Antibody recognition of a bacterial tetraphosphatase: a study in successive mutations

The target is bis(5'-nucleosyl)-tetraphosphatase [asymmetrical] from an unclassified member of Candidatus Peregrinibacteria. The binder is an antibody Fv, a VH domain paired with a VL domain. Nothing described here has been made or tested in a laboratory; the structures are modelled and every effect on binding is a prediction.

Target sequence: MSLILKTIGAILYRIENNQILYLLLQYPDKAWGFPKGIQDTGETFEQTAKREIWEETGIKKLELDTNHKFEFDYFCFYDGIKHHKFATLFLAKTEDKKVKISHEHLNFEWLNFEDALQKLTYDNNKRILKQAQEIIDKEKLGQ

Starting design: VH: EVQLVESGGGLVQPGGSLRLSCAASGFTIERFRISWVRQAPGKGLEWVASIRLFTELIDYADSVKGRFTISADTSKNTAYLQMNSLRAEDTAVYYCARMRTKDSKEYLWGQGTLVTVSS VL: DIQMTQSPSSLSASVGDRVTITCRASQDVDVRLAWYQQKPGKAPKLLIYSVALLYSGVPSRFSGSGSGTDFTLTISSLQPEDFATYYCQQSQFLPLTFGQGTKVEIK

Residues are numbered sequentially along each chain as shown. In the starting model, VH lies mainly along a target helix containing Q47, K50, R51, W54 and E55. In CDR-H1, E30 packs against target W54 and forms a salt bridge with target K60, while R31 hydrogen-bonds to the backbone of target E55. In CDR-H2, F54 rests on target K50, R51, W54 and K60, T55 and L57 cover the helix near Q47, and R52 pairs with target D40 and E55. In CDR-H3, R100 also pairs with target E55, and K102 faces the acidic residues E52, E56 and E104. VL covers the neighboring edge: R32 and S91 hydrogen-bond around target Q39 and T41, L94 packs on T41, and A52 and L53 touch target M1 and I81. This design is the first reference. A mutant replaces the reference only when it ranks better.

The first mutant combines VH E30W, VL A52I and VL L94D. It is strongly disfavored by the calculation, and the reference stands. E30 had paired with target K60, A52 had packed on M1 and L94 on T41. The mutant's complex is not modelled reliably enough to read its new contacts. Tryptophan cannot replace glutamate's charge opposite K60, which may contribute, but the three mutations are not separated.

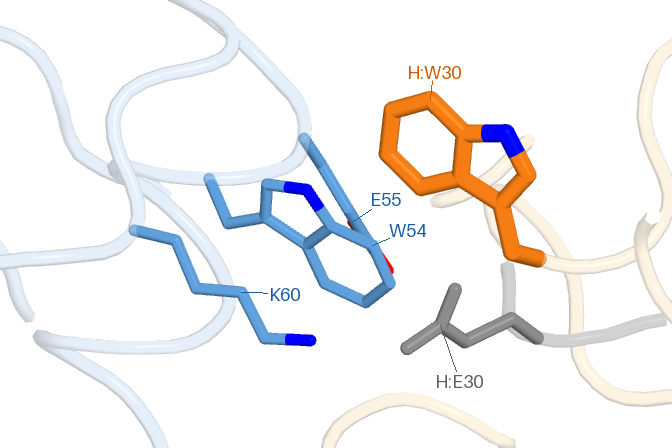
VH E30W near target W54, E55 and K60, with the old side chain in gray, the new one in orange and the target residues in blue. Only one of the repeated predictions is pictured each time, with dashes for its possible hydrogen bonds; the text goes by what most predictions agree on, which may be fewer bonds.

The next mutant carries VH E30I, VH T101Q and VL L94D. It ranks far worse, so the reference is kept. The original E30 contacts are again at stake, along with a hydrogen bond from T101 to target D40 and the packing of L94 on T41. Here too the modelled placement is unreliable. Isoleucine, like tryptophan, is uncharged and cannot pair with K60; that is a plausible factor, not an isolated cause.

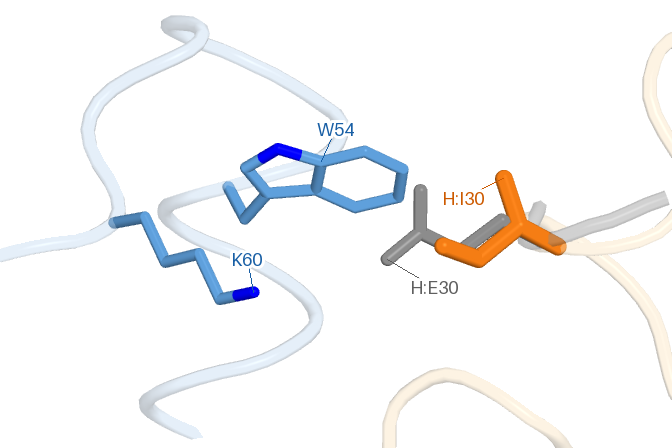
VH E30I near target W54 and K60.

VH L57F, VL L53F and VL F93L are then introduced together. Affinity is expected to fall sharply, and the reference is unchanged. L57 had packed on target E43 and Q47, L53 on I81, and F93 had only grazed T41. Without a dependable model of the mutant, the contacts do not show which substitution matters.

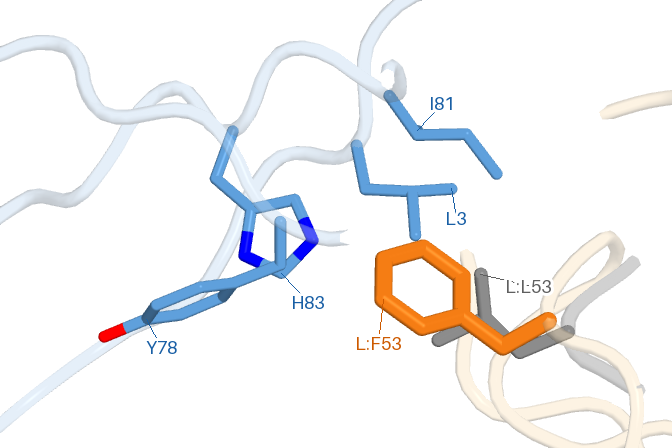
VL L53F near target L3, Y78, I81 and H83.

VH F54I is tested alone. The calculation finds it highly unfavorable, and F54 remains in the reference. Phenylalanine packs on target K50, R51, W54 and K60; isoleucine keeps all of these except K50. Elsewhere, VH R33 gains packing on T41, while VH R100 comes near the like-charged R51. A smaller side chain without an aromatic ring probably covers this surface less well. Because nothing else is mutated, the predicted loss belongs to this substitution.

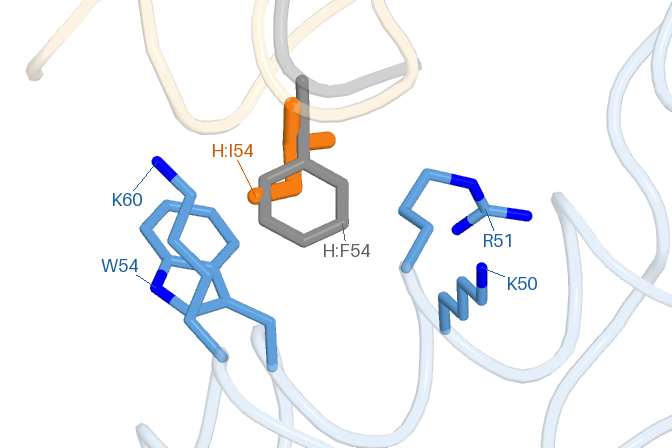
VH F54I near target K50, R51, W54 and K60.

The following mutant joins VH E30G, VH L57I and VL F93H. It ranks worse, and the reference stays. G30 makes only marginal contact with target W54 and no longer pairs with K60. I57 still packs on E43 and Q47, as leucine did, and H93 remains at the fringe of T41. The clearest loss is at position 30, where glycine has no side chain to offer, though the grouping prevents firm assignment.

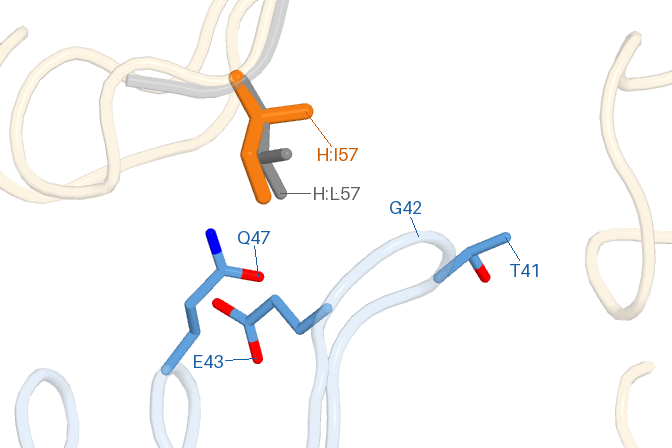
VH L57I near target T41, G42, E43 and Q47.

VL S50K comes next, by itself. The calculation is essentially indifferent to it, and the reference is retained. Serine lies at the margin of target L3, lysine at the margin of L5; meanwhile VH R52 no longer packs on target R51. A position with so little contact before and after probably has little influence.

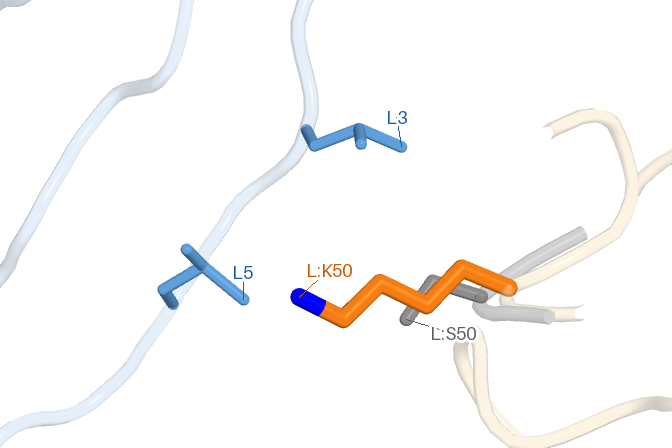
VL S50K near target L3 and L5.

VL L96F is another single mutation. It is predicted to enhance affinity and becomes the new reference. Leucine had no steady contact with the target, whereas phenylalanine packs on T41. The larger side chain likely fills space that leucine left open, and here the predicted gain can be credited to one substitution.

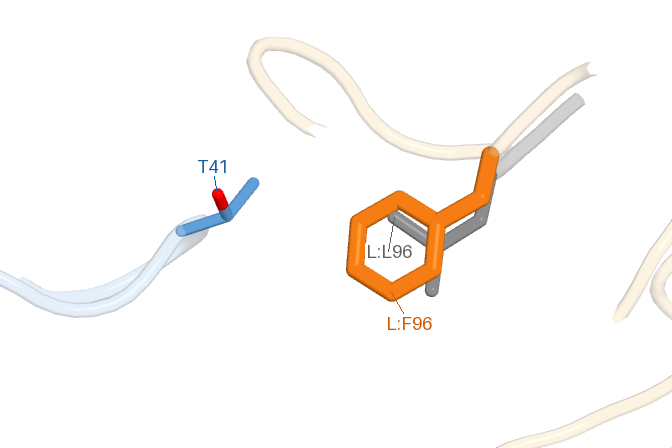
VL L96F near target T41.

On that background, VH E30W, VH T55Y and VL V31F are combined. The mutant ranks far worse and is not carried forward. W30 keeps its packing on target W54 but loses the salt bridge with K60. Y55 still covers E43, Q47 and R51, and its side chain adds hydrogen bonds to E43 and to the backbone of Q47. F31 shifts its packing from L3 to L5 and I38. VH T101 gains packing on T41 and VH K105 a hydrogen bond to Y78, yet VH R52 loses its salt bridge with E55, VH L57 its contact with E43, and VL L94 its packing on T41. Bulkier side chains may have disturbed these neighbors, but their separate effects are unknown.

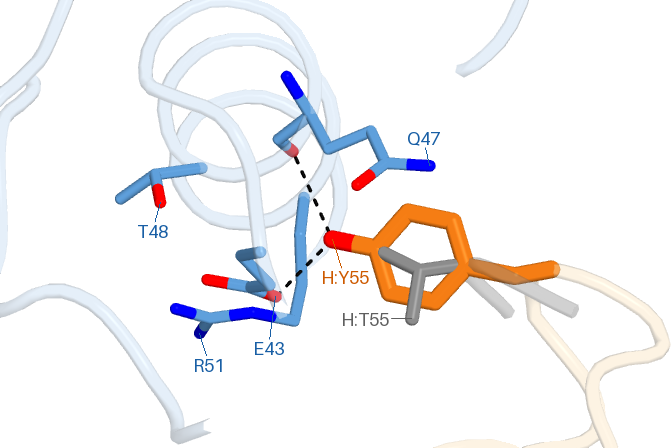
VH T55Y near target E43, Q47, T48 and R51.

VH R31K, VL V31N and VL F93S form the next mutant. It ranks about level with the reference, which is kept. K31 still packs on target W54 but loses arginine's hydrogen bond to the E55 backbone. N31 gives up packing on L3 and hydrogen-bonds to the backbone of I4, while S93 stays marginal to T41. The exchanged contacts may roughly offset one another.

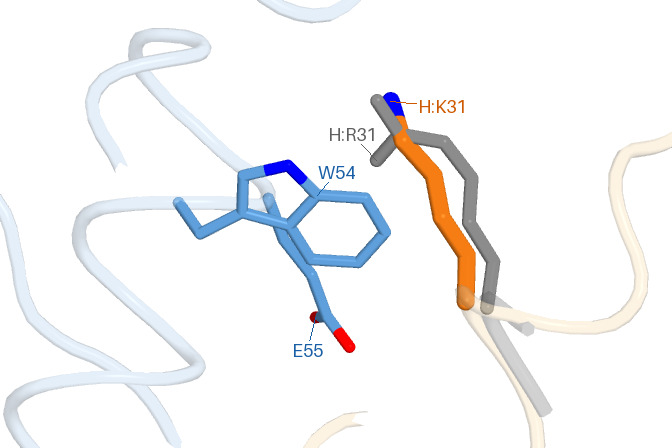
VH R31K near target W54 and E55.

VH R31K is then examined alone. Again there is hardly any predicted change, and the reference remains as it was. Packing on target W54 persists, while the hydrogen bond to the E55 backbone is absent. Lysine keeps the positive charge, which may be why the exchange is tolerated.

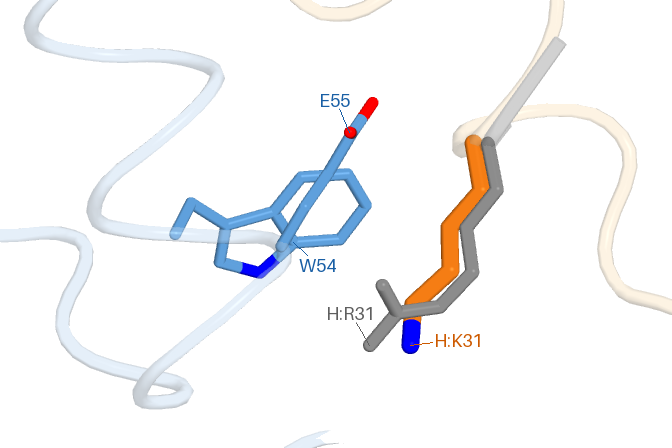
VH R31K, as a single mutation, near target W54 and E55.

The next mutant brings together VH R31S, VH F54Y and VH R100G. It is disfavored by the calculation and set aside. S31 retains packing on target W54 but not the hydrogen bond to the E55 backbone. Y54 preserves all four packing contacts of phenylalanine. G100 has no steady contact, so the salt bridge with E55 disappears. Loss of that charged side chain is a reasonable suspect, although the mutations were not tested apart.

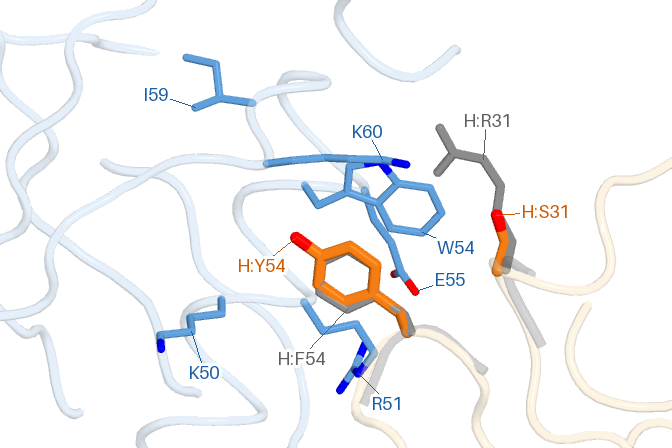
VH F54Y and VH R31S near target K50, R51, W54, E55, I59 and K60.

VH M99Y, VH T101P and VL A52V follow as a set. They are computed to be favorable together, and this mutant is the new reference. Y99 only skims target D40. P101, replacing a threonine without steady contact, packs on I38, and V52 extends alanine's packing on M1 to include L3. VH T55 also gains a hydrogen bond to E43, while VL V51 loses its contact with M1. The added nonpolar packing probably helps, but the gain belongs to the set.

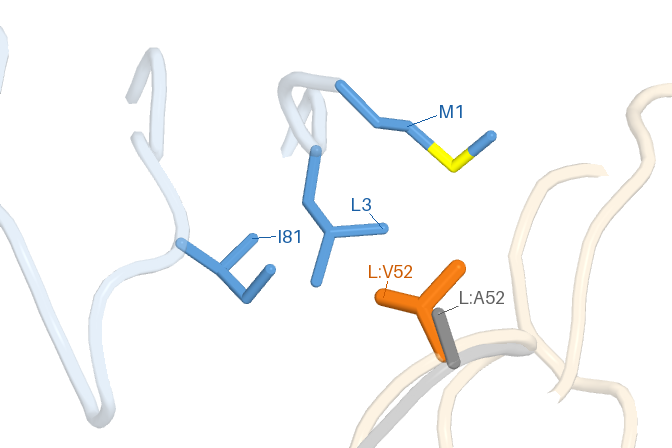
VL A52V near target M1, L3 and I81.

VH R31K, VH L57I and VH K105N are added to this reference. The combination ranks better and takes over as the reference. K31 now keeps the hydrogen bond to the target E55 backbone and packs on both W54 and E55. I57 preserves leucine's packing on G42 and E43, and position 105 has no steady contact before or after. Unmutated VH D103 moves from the like-charged E104 to a salt bridge with K85. That better charge match may contribute, without showing which mutation is responsible.

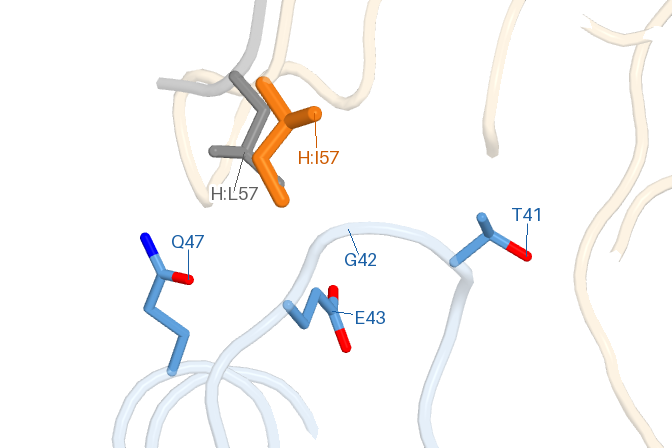
VH L57I near target T41, G42, E43 and Q47.

VH F54Y, VH T55I and VH D103N are now combined. A large loss of affinity is expected, and the reference is unchanged. Y54 keeps phenylalanine's packing and adds a hydrogen bond to the target K60 backbone. I55 still packs on E43, Q47 and R51 but loses the hydrogen bonds to E43 and Q47. N103 loses both its packing on Y78 and its salt bridge with K85. VH K31 loses its contacts with E55 and VH I57 its packing on G42, though VH R52 gains a salt bridge with E43. Removing polar and charged partners is a likely factor, but the contributions cannot be divided.

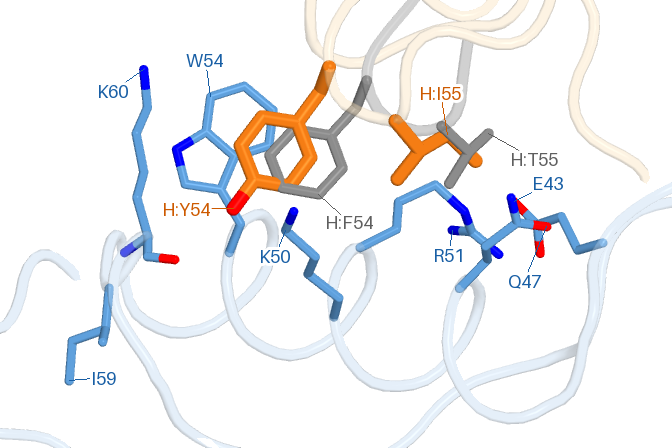
VH F54Y and VH T55I near target E43, Q47, K50, R51, W54, I59 and K60.

VL R32D, VL Y49M and VL S91N are made together. This mutant ranks far worse, leaving the reference in place. R32 had hydrogen-bonded to target T41 and to the Q39 backbone; D32 has no steady contact. M49 loses a marginal approach to Y78, while N91 retains the backbone hydrogen bond to T41. In VH, K102 loses its packing and salt bridge with E104, and D103 exchanges Y78 for I38. The shorter, oppositely charged aspartate is probably a poor substitute for arginine, though it was not tested alone.

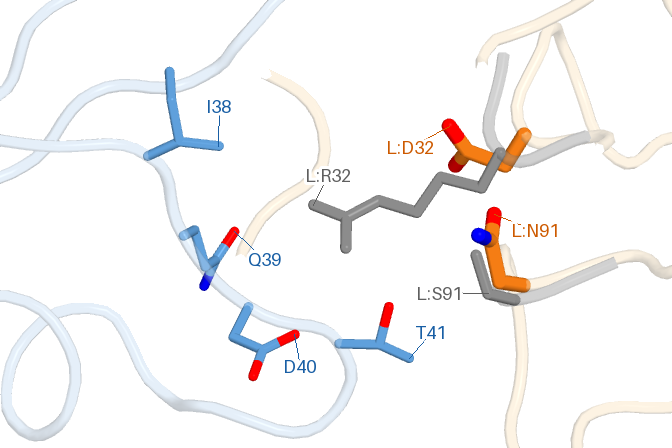
VL R32D and VL S91N near target I38, Q39, D40 and T41.

The best design is therefore the reference carrying VL L96F and A52V with VH M99Y, T101P, R31K, L57I and K105N. It ranks far better than the starting design in the calculation.

Final design: VH: EVQLVESGGGLVQPGGSLRLSCAASGFTIEKFRISWVRQAPGKGLEWVASIRLFTEIIDYADSVKGRFTISADTSKNTAYLQMNSLRAEDTAVYYCARYRPKDSNEYLWGQGTLVTVSS VL: DIQMTQSPSSLSASVGDRVTITCRASQDVDVRLAWYQQKPGKAPKLLIYSVVLLYSGVPSRFSGSGSGTDFTLTISSLQPEDFATYYCQQSQFLPFTFGQGTKVEIK

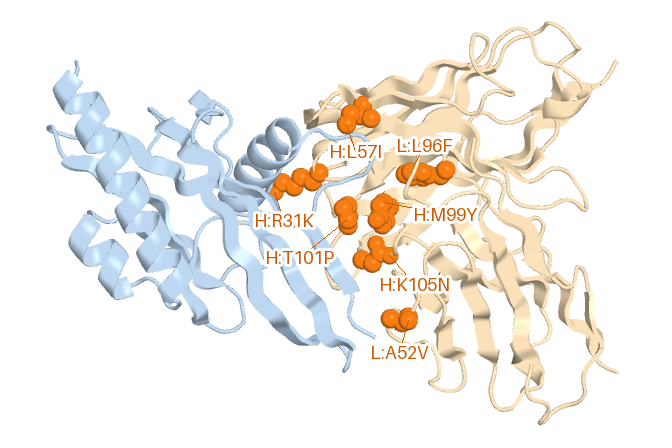
The whole final complex, with the target in pale blue, the binder in pale orange and the side chains that differ from the start as orange spheres.

For this target, the predictions favor a VH that matches both the aromatic and the charged features of the helix. Position 54 wants phenylalanine: isoleucine alone is strongly disfavored, and tyrosine appears only in losing groups despite keeping the packing. Position 30 appears to want glutamate, which meets target W54 and K60; tryptophan, isoleucine and glycine all occur in disfavored mutants, though never alone. Position 31 accepts arginine or lysine. At position 57, isoleucine preserves leucine's packing, but its own effect is unresolved. Threonine at 55, arginine at 100 and aspartate at 103 make polar or charged contacts worth keeping, with the caution that their replacements were tested only in groups.

On VL, phenylalanine at 96 has the clearest support, packing on target T41. A modest nonpolar residue such as valine at 52 suits M1 and L3, and arginine at 32 serves Q39 and T41, both judged from grouped mutations. Position 50 seems permissive. The predictions advise against trimming the aromatic at VH 54, and more tentatively against giving up charges that face an opposite charge on the target.